# Changing a nanobody against HypA, trial by trial

The target was hydrogenase maturation factor HypA from a Clostridiales bacterium, a member of a family that helps deliver nickel to hydrogenases. The site lay mainly across its beta strands, with a helix and several loops alongside, and mixed hydrophobic side chains with charged ones. The binder was a 120-residue nanobody.

Every structure and outcome here was a computational prediction, and none came from an assay.

Target sequence: MRGGPGRRWVRVGSFPSLIIDRFSGGGTTHELGLMDQILRAIRESAAAEGVTRVKTVALVVGRRSGALPDALRFAFEVLTAGGEAGDGDADGSGDGSAADETARLFRGARLIIEEPPVRARCRRCGLEYGEDDGDAATNWAFLCPRCGAGAPEFISGRELRVEFYEGE

Starting nanobody: EVQLAESGGGLVEPGGSLRLSCAASGRTFGIYSMGWGRQAPGKQRELVATIYFSGYIKYVDSVKGRFTISRDNAKNTVYLQMNSLKPEDTAVYYCNARLYTNGGTTEESWGQGTQVTVSS

Structure prediction before any mutation:
Amino acid sequence: MRGGPGRRWVRVGSFPSLIIDRFSGGGTTHELGLMDQILRAIRESAAAEGVTRVKTVALVVGRRSGALPDALRFAFEVLTAGGEAGDGDADGSGDGSAADETARLFRGARLIIEEPPVRARCRRCGLEYGEDDGDAATNWAFLCPRCGAGAPEFISGRELRVEFYEGE
Amino acid sequence: EVQLAESGGGLVEPGGSLRLSCAASGRTFGIYSMGWGRQAPGKQRELVATIYFSGYIKYVDSVKGRFTISRDNAKNTVYLQMNSLKPEDTAVYYCNARLYTNGGTTEESWGQGTQVTVSS
Repeated sequence: MRGGPGRRWVRVGSFPSLIIDRFSGGGTTHELGLMDQILRAIRESAAAEGVTRVKTVALVVGRRSGALPDALRFAFEVLTAGGEAGDGDADGSGDGSAADETARLFRGARLIIEEPPVRARCRRCGLEYGEDDGDAATNWAFLCPRCGAGAPEFISGRELRVEFYEGE
Repeated sequence: EVQLAESGGGLVEPGGSLRLSCAASGRTFGIYSMGWGRQAPGKQRELVATIYFSGYIKYVDSVKGRFTISRDNAKNTVYLQMNSLKPEDTAVYYCNARLYTNGGTTEESWGQGTQVTVSS
């Protein structure tokens, strides 16, 4: 049992099967697909953990992840808005689809997003540098400030993962 | 909404140390990014240290190496250890809690502040 009293807190970093495909392209359609994968992965975890209602979804989305946080927020609202509060499936129009189950599981849930800054290590000279050590807005190629080499090893800023969800 | 109460401020000589504490009430503390801001007379409040819900920590340059932020989620408390204090660190220090929600709106709370004065 994880989390505070009367709630379950599931840290998804302990569930390596939650893999998000981030190579689908850009734009709002891209984030809809990413969010769909995220919500499906959480639904699978929630079923295994006995969670019937998710209250909070926490993501870590790096600035070089290929996903835009505002588009992810929009996608979350779209994909979780299809379920009505209450017992709307009694009229026979609900068919128990994955979308209906997702909407019921996430009804009223909040999405929170952490956006780590970009940090990198120069492959040529070994210097660690990042947005918080220099002018990242003018260094769009992310060149090493000491030796000018490109194509660094990124330490942070490319994350796209579920950190945890909280539910009951 | 989370409520925040700071403590640990005081008068200290240059080079001295203080430890600030901030107790949070009411909510699951672990979902917040926590921080410390300060406001010197005649200046705007600046956030000087942040500890995010993932554990990532950020400092402004003027305090790096001297200040350490930490959190204890079991006690709903965030701390700021301030070492090698300088007169320029004199300010009212405020605890901050921030949560970015699905509507794009940041839930943000500040404490009432605790005075830190560094003078000989």

Residues are numbered sequentially along each chain, without an antibody numbering scheme. Each trial changed the nanobody's best version up to that point, called the parent sequence, and was compared with it.

## Trial 1: T28D+Y52G

If I had to sum up the predicted effect of T28D+Y52G, it'd be "much better". In CDR1, T28 had rested on the target's W9 and hydrogen-bonded to E166. Aspartate formed a salt bridge with the target's R7 instead, though it also put a negative charge near E166. In CDR2, Y52 had leaned on the target's E114, which glycine only grazed.

Nearby, the binder's F53 gained contact with the target's I113, and Y56 with E114. The binder's R27 also no longer sat close to the similarly charged target R110. Better charge pairing and a closer CDR2 fit were both plausible causes, but the trial could not separate them. Both changes entered the parent sequence.

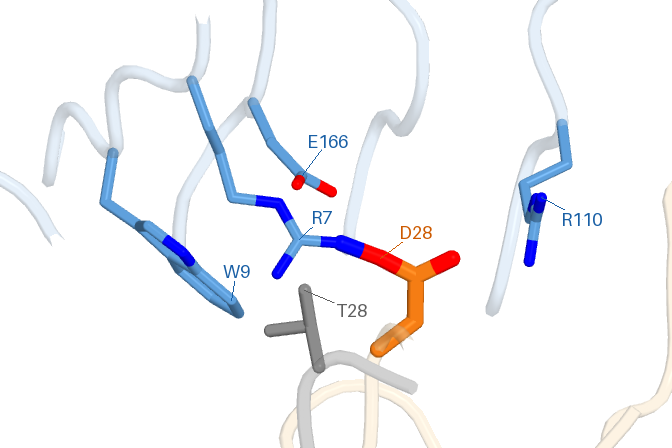
T28D beside the target's R7, W9, R110 and E166, with the old side chain in gray, the new one in orange and target residues in blue. The close-ups each come from a single predicted structure, whose polar contacts are dashed; the description keeps to bonds found in a majority of the models.

## Trial 2: I31R+F53L+S54P

Per the model, I31R+F53L+S54P probably lowered affinity for the target sharply. No reliable complex emerged, so only the parent's contacts offered clues. I31 in CDR1 had touched the target's W9, R110, I112 and F164. In CDR2, F53 had lain against the target's A58, I112, I113, E114, E163 and F164, while S54 hydrogen-bonded to E114.

Arginine brought charge to a largely hydrophobic patch, leucine removed a broad ring, and proline could donate no hydrogen bond. Any of these might have been responsible, and none was kept.

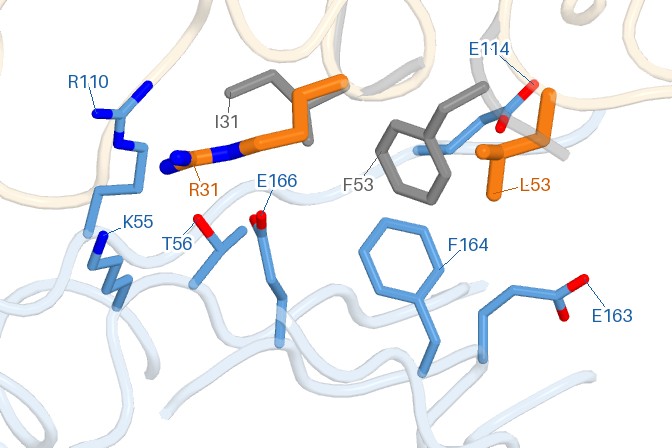
F53L and I31R, laid onto the parent's pose, with the target's K55, T56, R110, E114, E163, F164 and E166.

## Trial 3: I31V+L99F

Put simply, I31V+L99F was predicted to make this binder stick about as tightly as before. The shorter valine kept the target's I112 and F164 but lost W9 and R110. In CDR3, L99 had touched the target's R110 and I112, and phenylalanine kept only I112. Both positions stayed hydrophobic and on I112, which may have been enough. The parent sequence was retained.

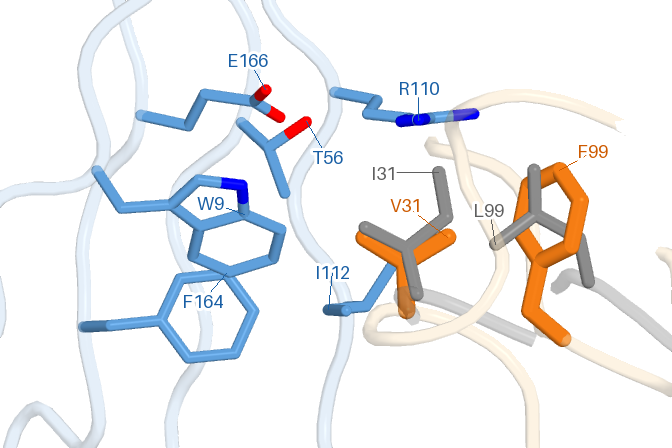
I31V and L99F with the target's W9, T56, R110, I112, F164 and E166.

## Trial 4: F53E+Y56P

Per the model, binding after F53E+Y56P moved steeply downward relative to the parent sequence. The variant could not be placed on the target with confidence. Glutamate put a negative charge where the F53 ring had sat beside the target's acidic E114 and E163, making repulsion a likely problem. Y56, also in CDR2, had touched the target's E114 and P116 and hydrogen-bonded to E159. Proline lacked that reach and might also have bent the loop. Both changes were dropped.

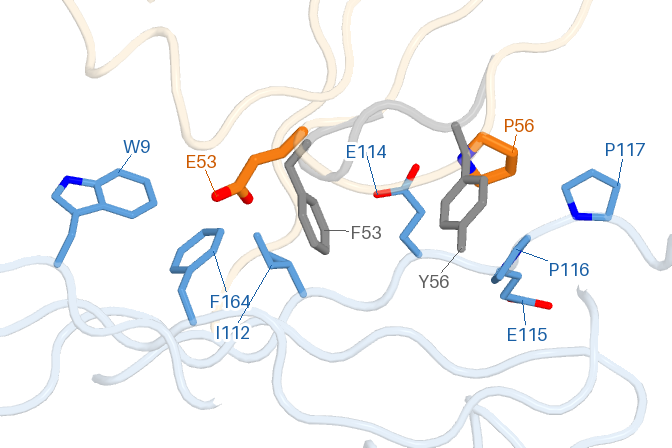
F53E and Y56P, laid onto the parent's pose, with the target's W9, I112, E114, E115, P116, P117 and F164.

## Trial 5: G52L

With G52L, this binder was expected to grip the target far worse. Glycine had only brushed the target's E114, yet leucine left no dependable binding pose. I inferred that glycine gave CDR2 the room or backbone freedom to settle against the target. Size alone could not explain it, since the starting design had bound in the model with tyrosine here. G52 stayed.

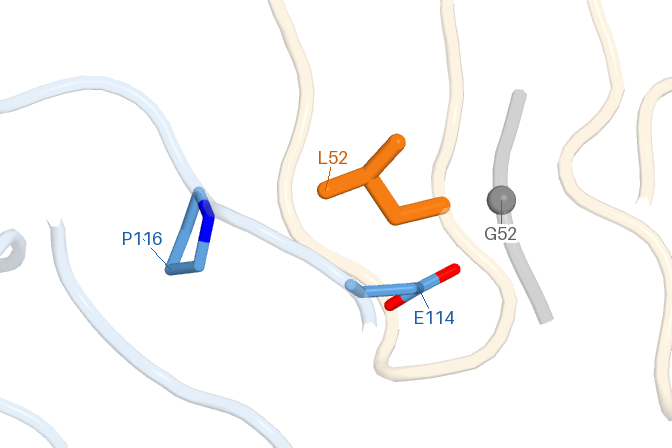
G52L near the target's E114 and P116.

## Trial 6: G52L+F53Y

If I had to sum up the computed effect of G52L+F53Y, it'd be "much worse". Again there was no trustworthy complex. Tyrosine preserved the ring that had lain against the target's A58, I112 and F164, adding only a hydroxyl. Since G52L had been so damaging by itself, this trial said little about tyrosine at position 53. Neither change went forward.

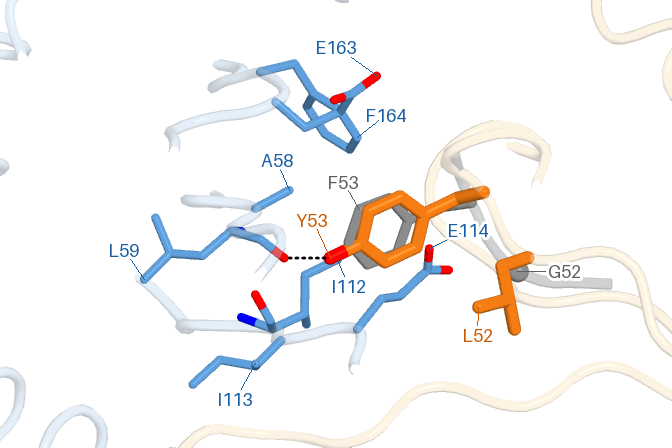
F53Y and G52L with the target's A58, L59, I112, I113, E114, E163 and F164.

## Trial 7: Y56S

Per the model, Y56S probably did little to alter affinity for the target. Serine gave up tyrosine's hydrogen bond to the target's E159 and made only glancing contact with E114, P116 and P117. Losing so much side chain at so little cost suggested that the ring and its hydrogen bond were dispensable. With no gain, the parent sequence kept Y56.

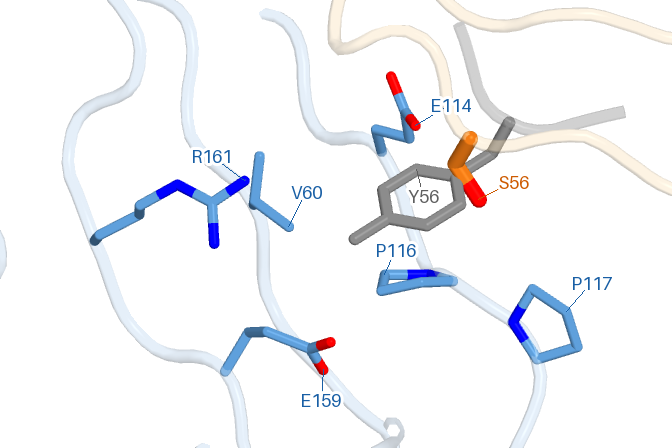
Y56S with the target's V60, E114, P116, P117, E159 and R161.

## Trial 8: L99W+N102G

Put simply, L99W+N102G made this binder stick less tightly in the prediction. In CDR3, N102 had nestled against the target's F76, E77, R110 and L111, hydrogen-bonding to E77 and to the L111 backbone. Neither glycine at 102 nor tryptophan at 99 held a lasting contact, although the binder's Y100 moved onto the target's I112.

Asparagine's amide suits an exposed strand backbone, so its loss was a reasonable suspect, but the bulky tryptophan could also have displaced the loop. The pair was discarded.

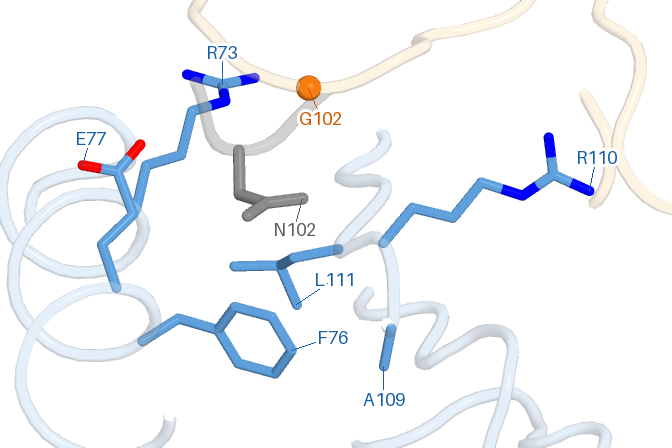
N102G with the target's R73, F76, E77, A109, R110 and L111.

## Trial 9: F53M

Per the model, binding after F53M moved downward from the parent sequence. Methionine still touched the target's A58 and E114 and kept the backbone hydrogen bond to E114, but it lost I112, I113, E163 and F164. The binder's S54, Y56 and L99 also shed contacts. As a lone change, this was the cleanest evidence for phenylalanine, whose flat ring apparently covered the strands better than a flexible hydrophobic chain. F53 remained.

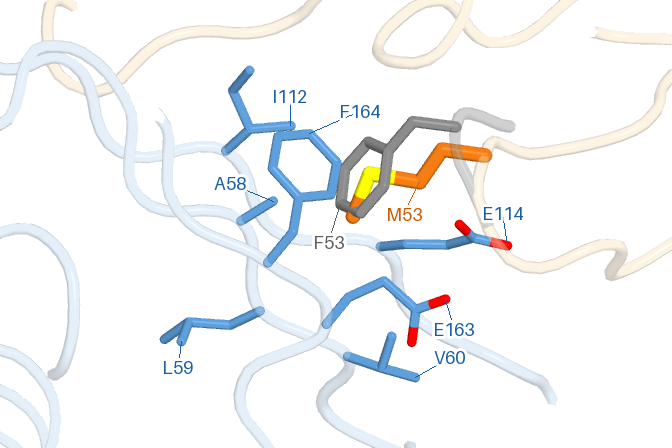
F53M with the target's A58, L59, V60, I112, E114, E163 and F164.

## Trial 10: Y100S

With Y100S, this binder was predicted to grip the target better. The contacts did not explain why. Tyrosine and serine at this CDR3 position both merely skimmed the target's L111 and I112, and the binder's L99 and N102 lost contact with the target's R110. Perhaps removing a large, underused ring eased the loop's shape. Y100S joined the parent sequence.

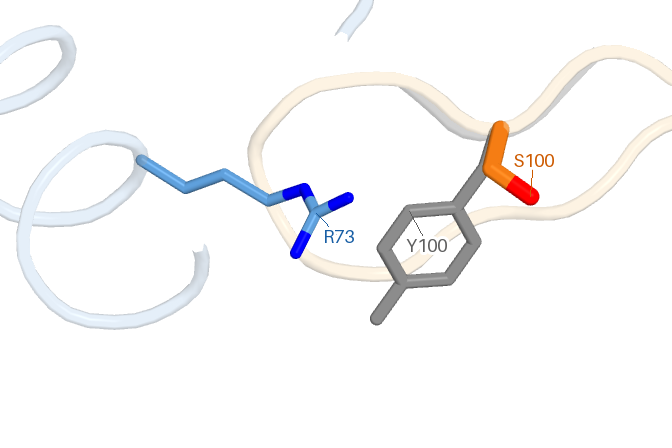
Y100S near the target's R73.

## Trial 11: F53R+K58H+N102G

If I had to sum up the modelled effect of F53R+K58H+N102G, it'd be "far worse". No convincing pose was found. Arginine replaced the ring on the target's I112 and F164, while glycine removed the amide beside E77 and L111. The binder's K58, in CDR2, had made no persistent contact, so histidine seemed the least likely cause. The acidic target residues near position 53 might have welcomed arginine, but any such benefit did not rescue this combination. All three were left behind.

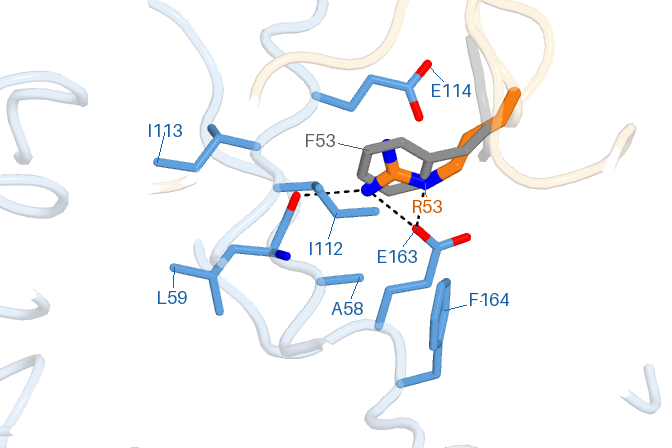
F53R with the target's A58, L59, I112, I113, E114, E163 and F164.

## Trial 12: F53V+G103Q

Per the model, F53V+G103Q probably left affinity for the target roughly unchanged. Valine touched only the target's E114 and F164, with a backbone hydrogen bond to E114. In CDR3, G103 had hardly reached the target's E77, whereas glutamine lay against R110 and hydrogen-bonded to the backbone of G108 and A109.

Those new bonds may have offset the missing ring, or valine may simply have fitted better than methionine had. Neither change was tested alone, and neither was adopted.

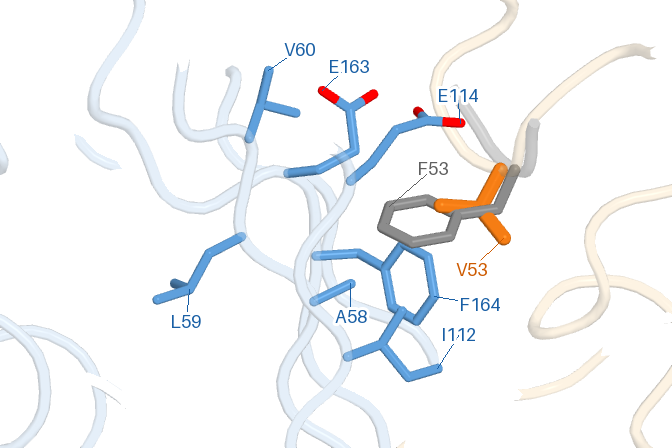
F53V with the target's A58, L59, V60, I112, E114, E163 and F164.

## Trial 13: I31V+F53Q+N102L

Put simply, I31V+F53Q+N102L was expected to make this binder stick far less tightly. The model gave no credible complex. Valine at 31 had been tolerated in trial 3, which pointed toward the other changes. Glutamine put a polar group on the target's I112 and F164, and leucine had no side-chain means of hydrogen-bonding to E77 or L111. Both contact regions may have weakened together. The parent sequence stood.

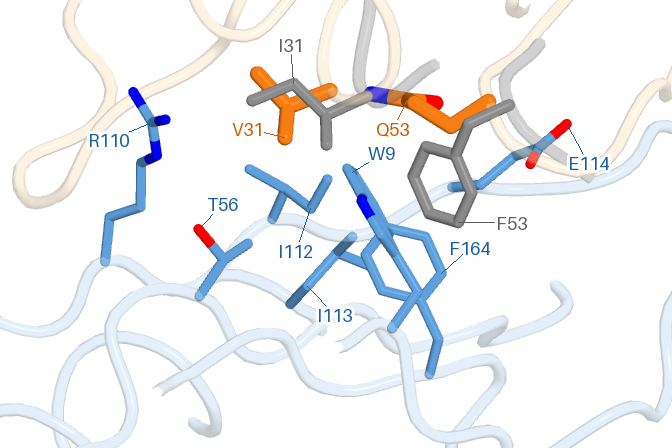
F53Q and I31V with the target's W9, T56, R110, I112, I113, E114 and F164.

## Trial 14: I31L+Y56L+G103V

Per the model, binding after I31L+Y56L+G103V moved upward relative to the parent sequence. Leucine at 31 kept the target's W9, I112 and F164 and also reached its T56. The binder's L56 rested on the target's P116, giving up tyrosine's hydrogen bonds to E114 and E159. V103, like glycine before it, scarcely met the target's E77.

Snugger hydrophobic packing or a stiffer CDR3 might have helped, but no single change could take the credit. All three entered the parent sequence.

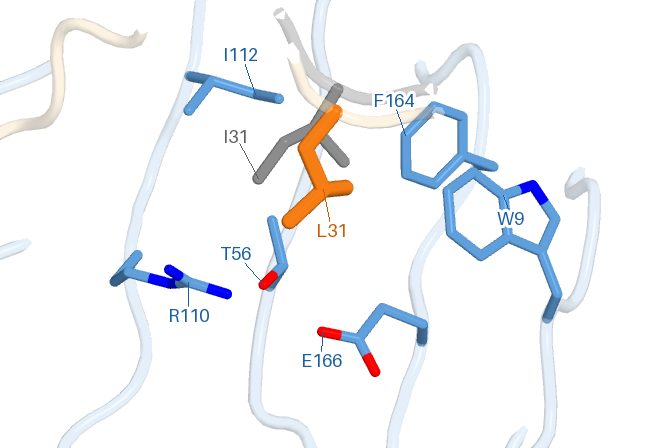
I31L with the target's W9, T56, R110, I112, F164 and E166.

## Trial 15: L31I+T101S

With L31I+T101S, this binder gripped the target about the same in the model. Isoleucine traded the target's W9 and T56 for R110 while keeping I112 and F164. In CDR3, serine touched the target's R110 just as threonine had. Elsewhere, the binder's D28 lost a salt bridge to R110, and N102 gained a hydrogen bond to the target's A109 backbone.

Undoing I31L at no clear cost hinted that it had not driven the previous gain alone, though T101S clouded the comparison. The parent sequence was kept.

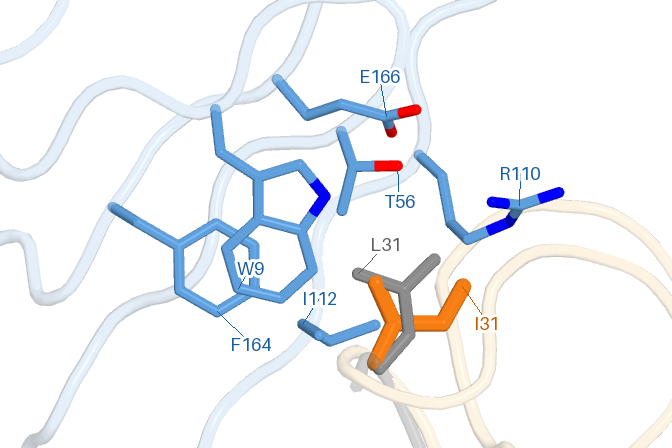
L31I with the target's W9, T56, R110, I112, F164 and E166.

## The final design

The best design came from trial 14 and carried T28D+I31L+Y52G+Y56L+Y100S+G103V. It was predicted to bind far better than the starting nanobody, with a confidently modelled interface.

Final sequence: EVQLAESGGGLVEPGGSLRLSCAASGRDFGLYSMGWGRQAPGKQRELVATIGFSGLIKYVDSVKGRFTISRDNAKNTVYLQMNSLKPEDTAVYYCNARLSTNVGTTEESWGQGTQVTVSS

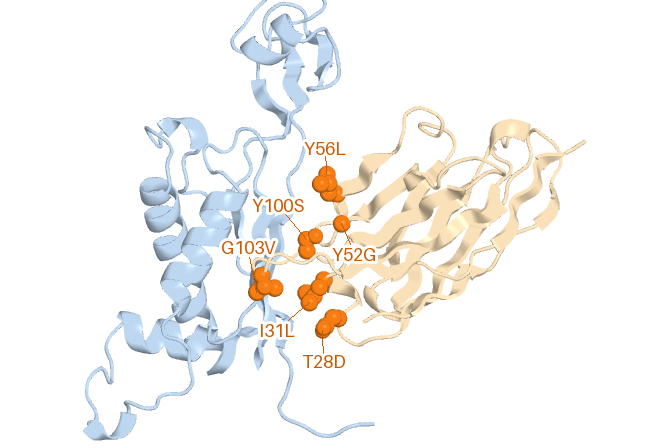
The final complex, with the target in pale blue, the binder in pale orange and side chains that differ from the start as orange spheres.

## What this target wants from a binder

The predictions favored hydrophobic cover over the target's I112 and F164, supplied by phenylalanine at binder position 53 and leucine, isoleucine or valine at 31. Beside these, they favored glycine at 52, with S54 hydrogen-bonding to the target's E114. In CDR3, they favored asparagine at 102 against the target's L111 backbone, although that position was never changed alone. Aspartate at 28, paired with the target's R7 and R110, belonged to the largest predicted gain.

Binder position 56 did not need a ring, and 100 did better with serine than tyrosine. The clearest changes to avoid were leucine at 52 and methionine at 53. Charged or polar replacements at 53, proline at 54 or 56, and loss of N102 also called for caution, since they appeared only in combinations predicted to bind worse.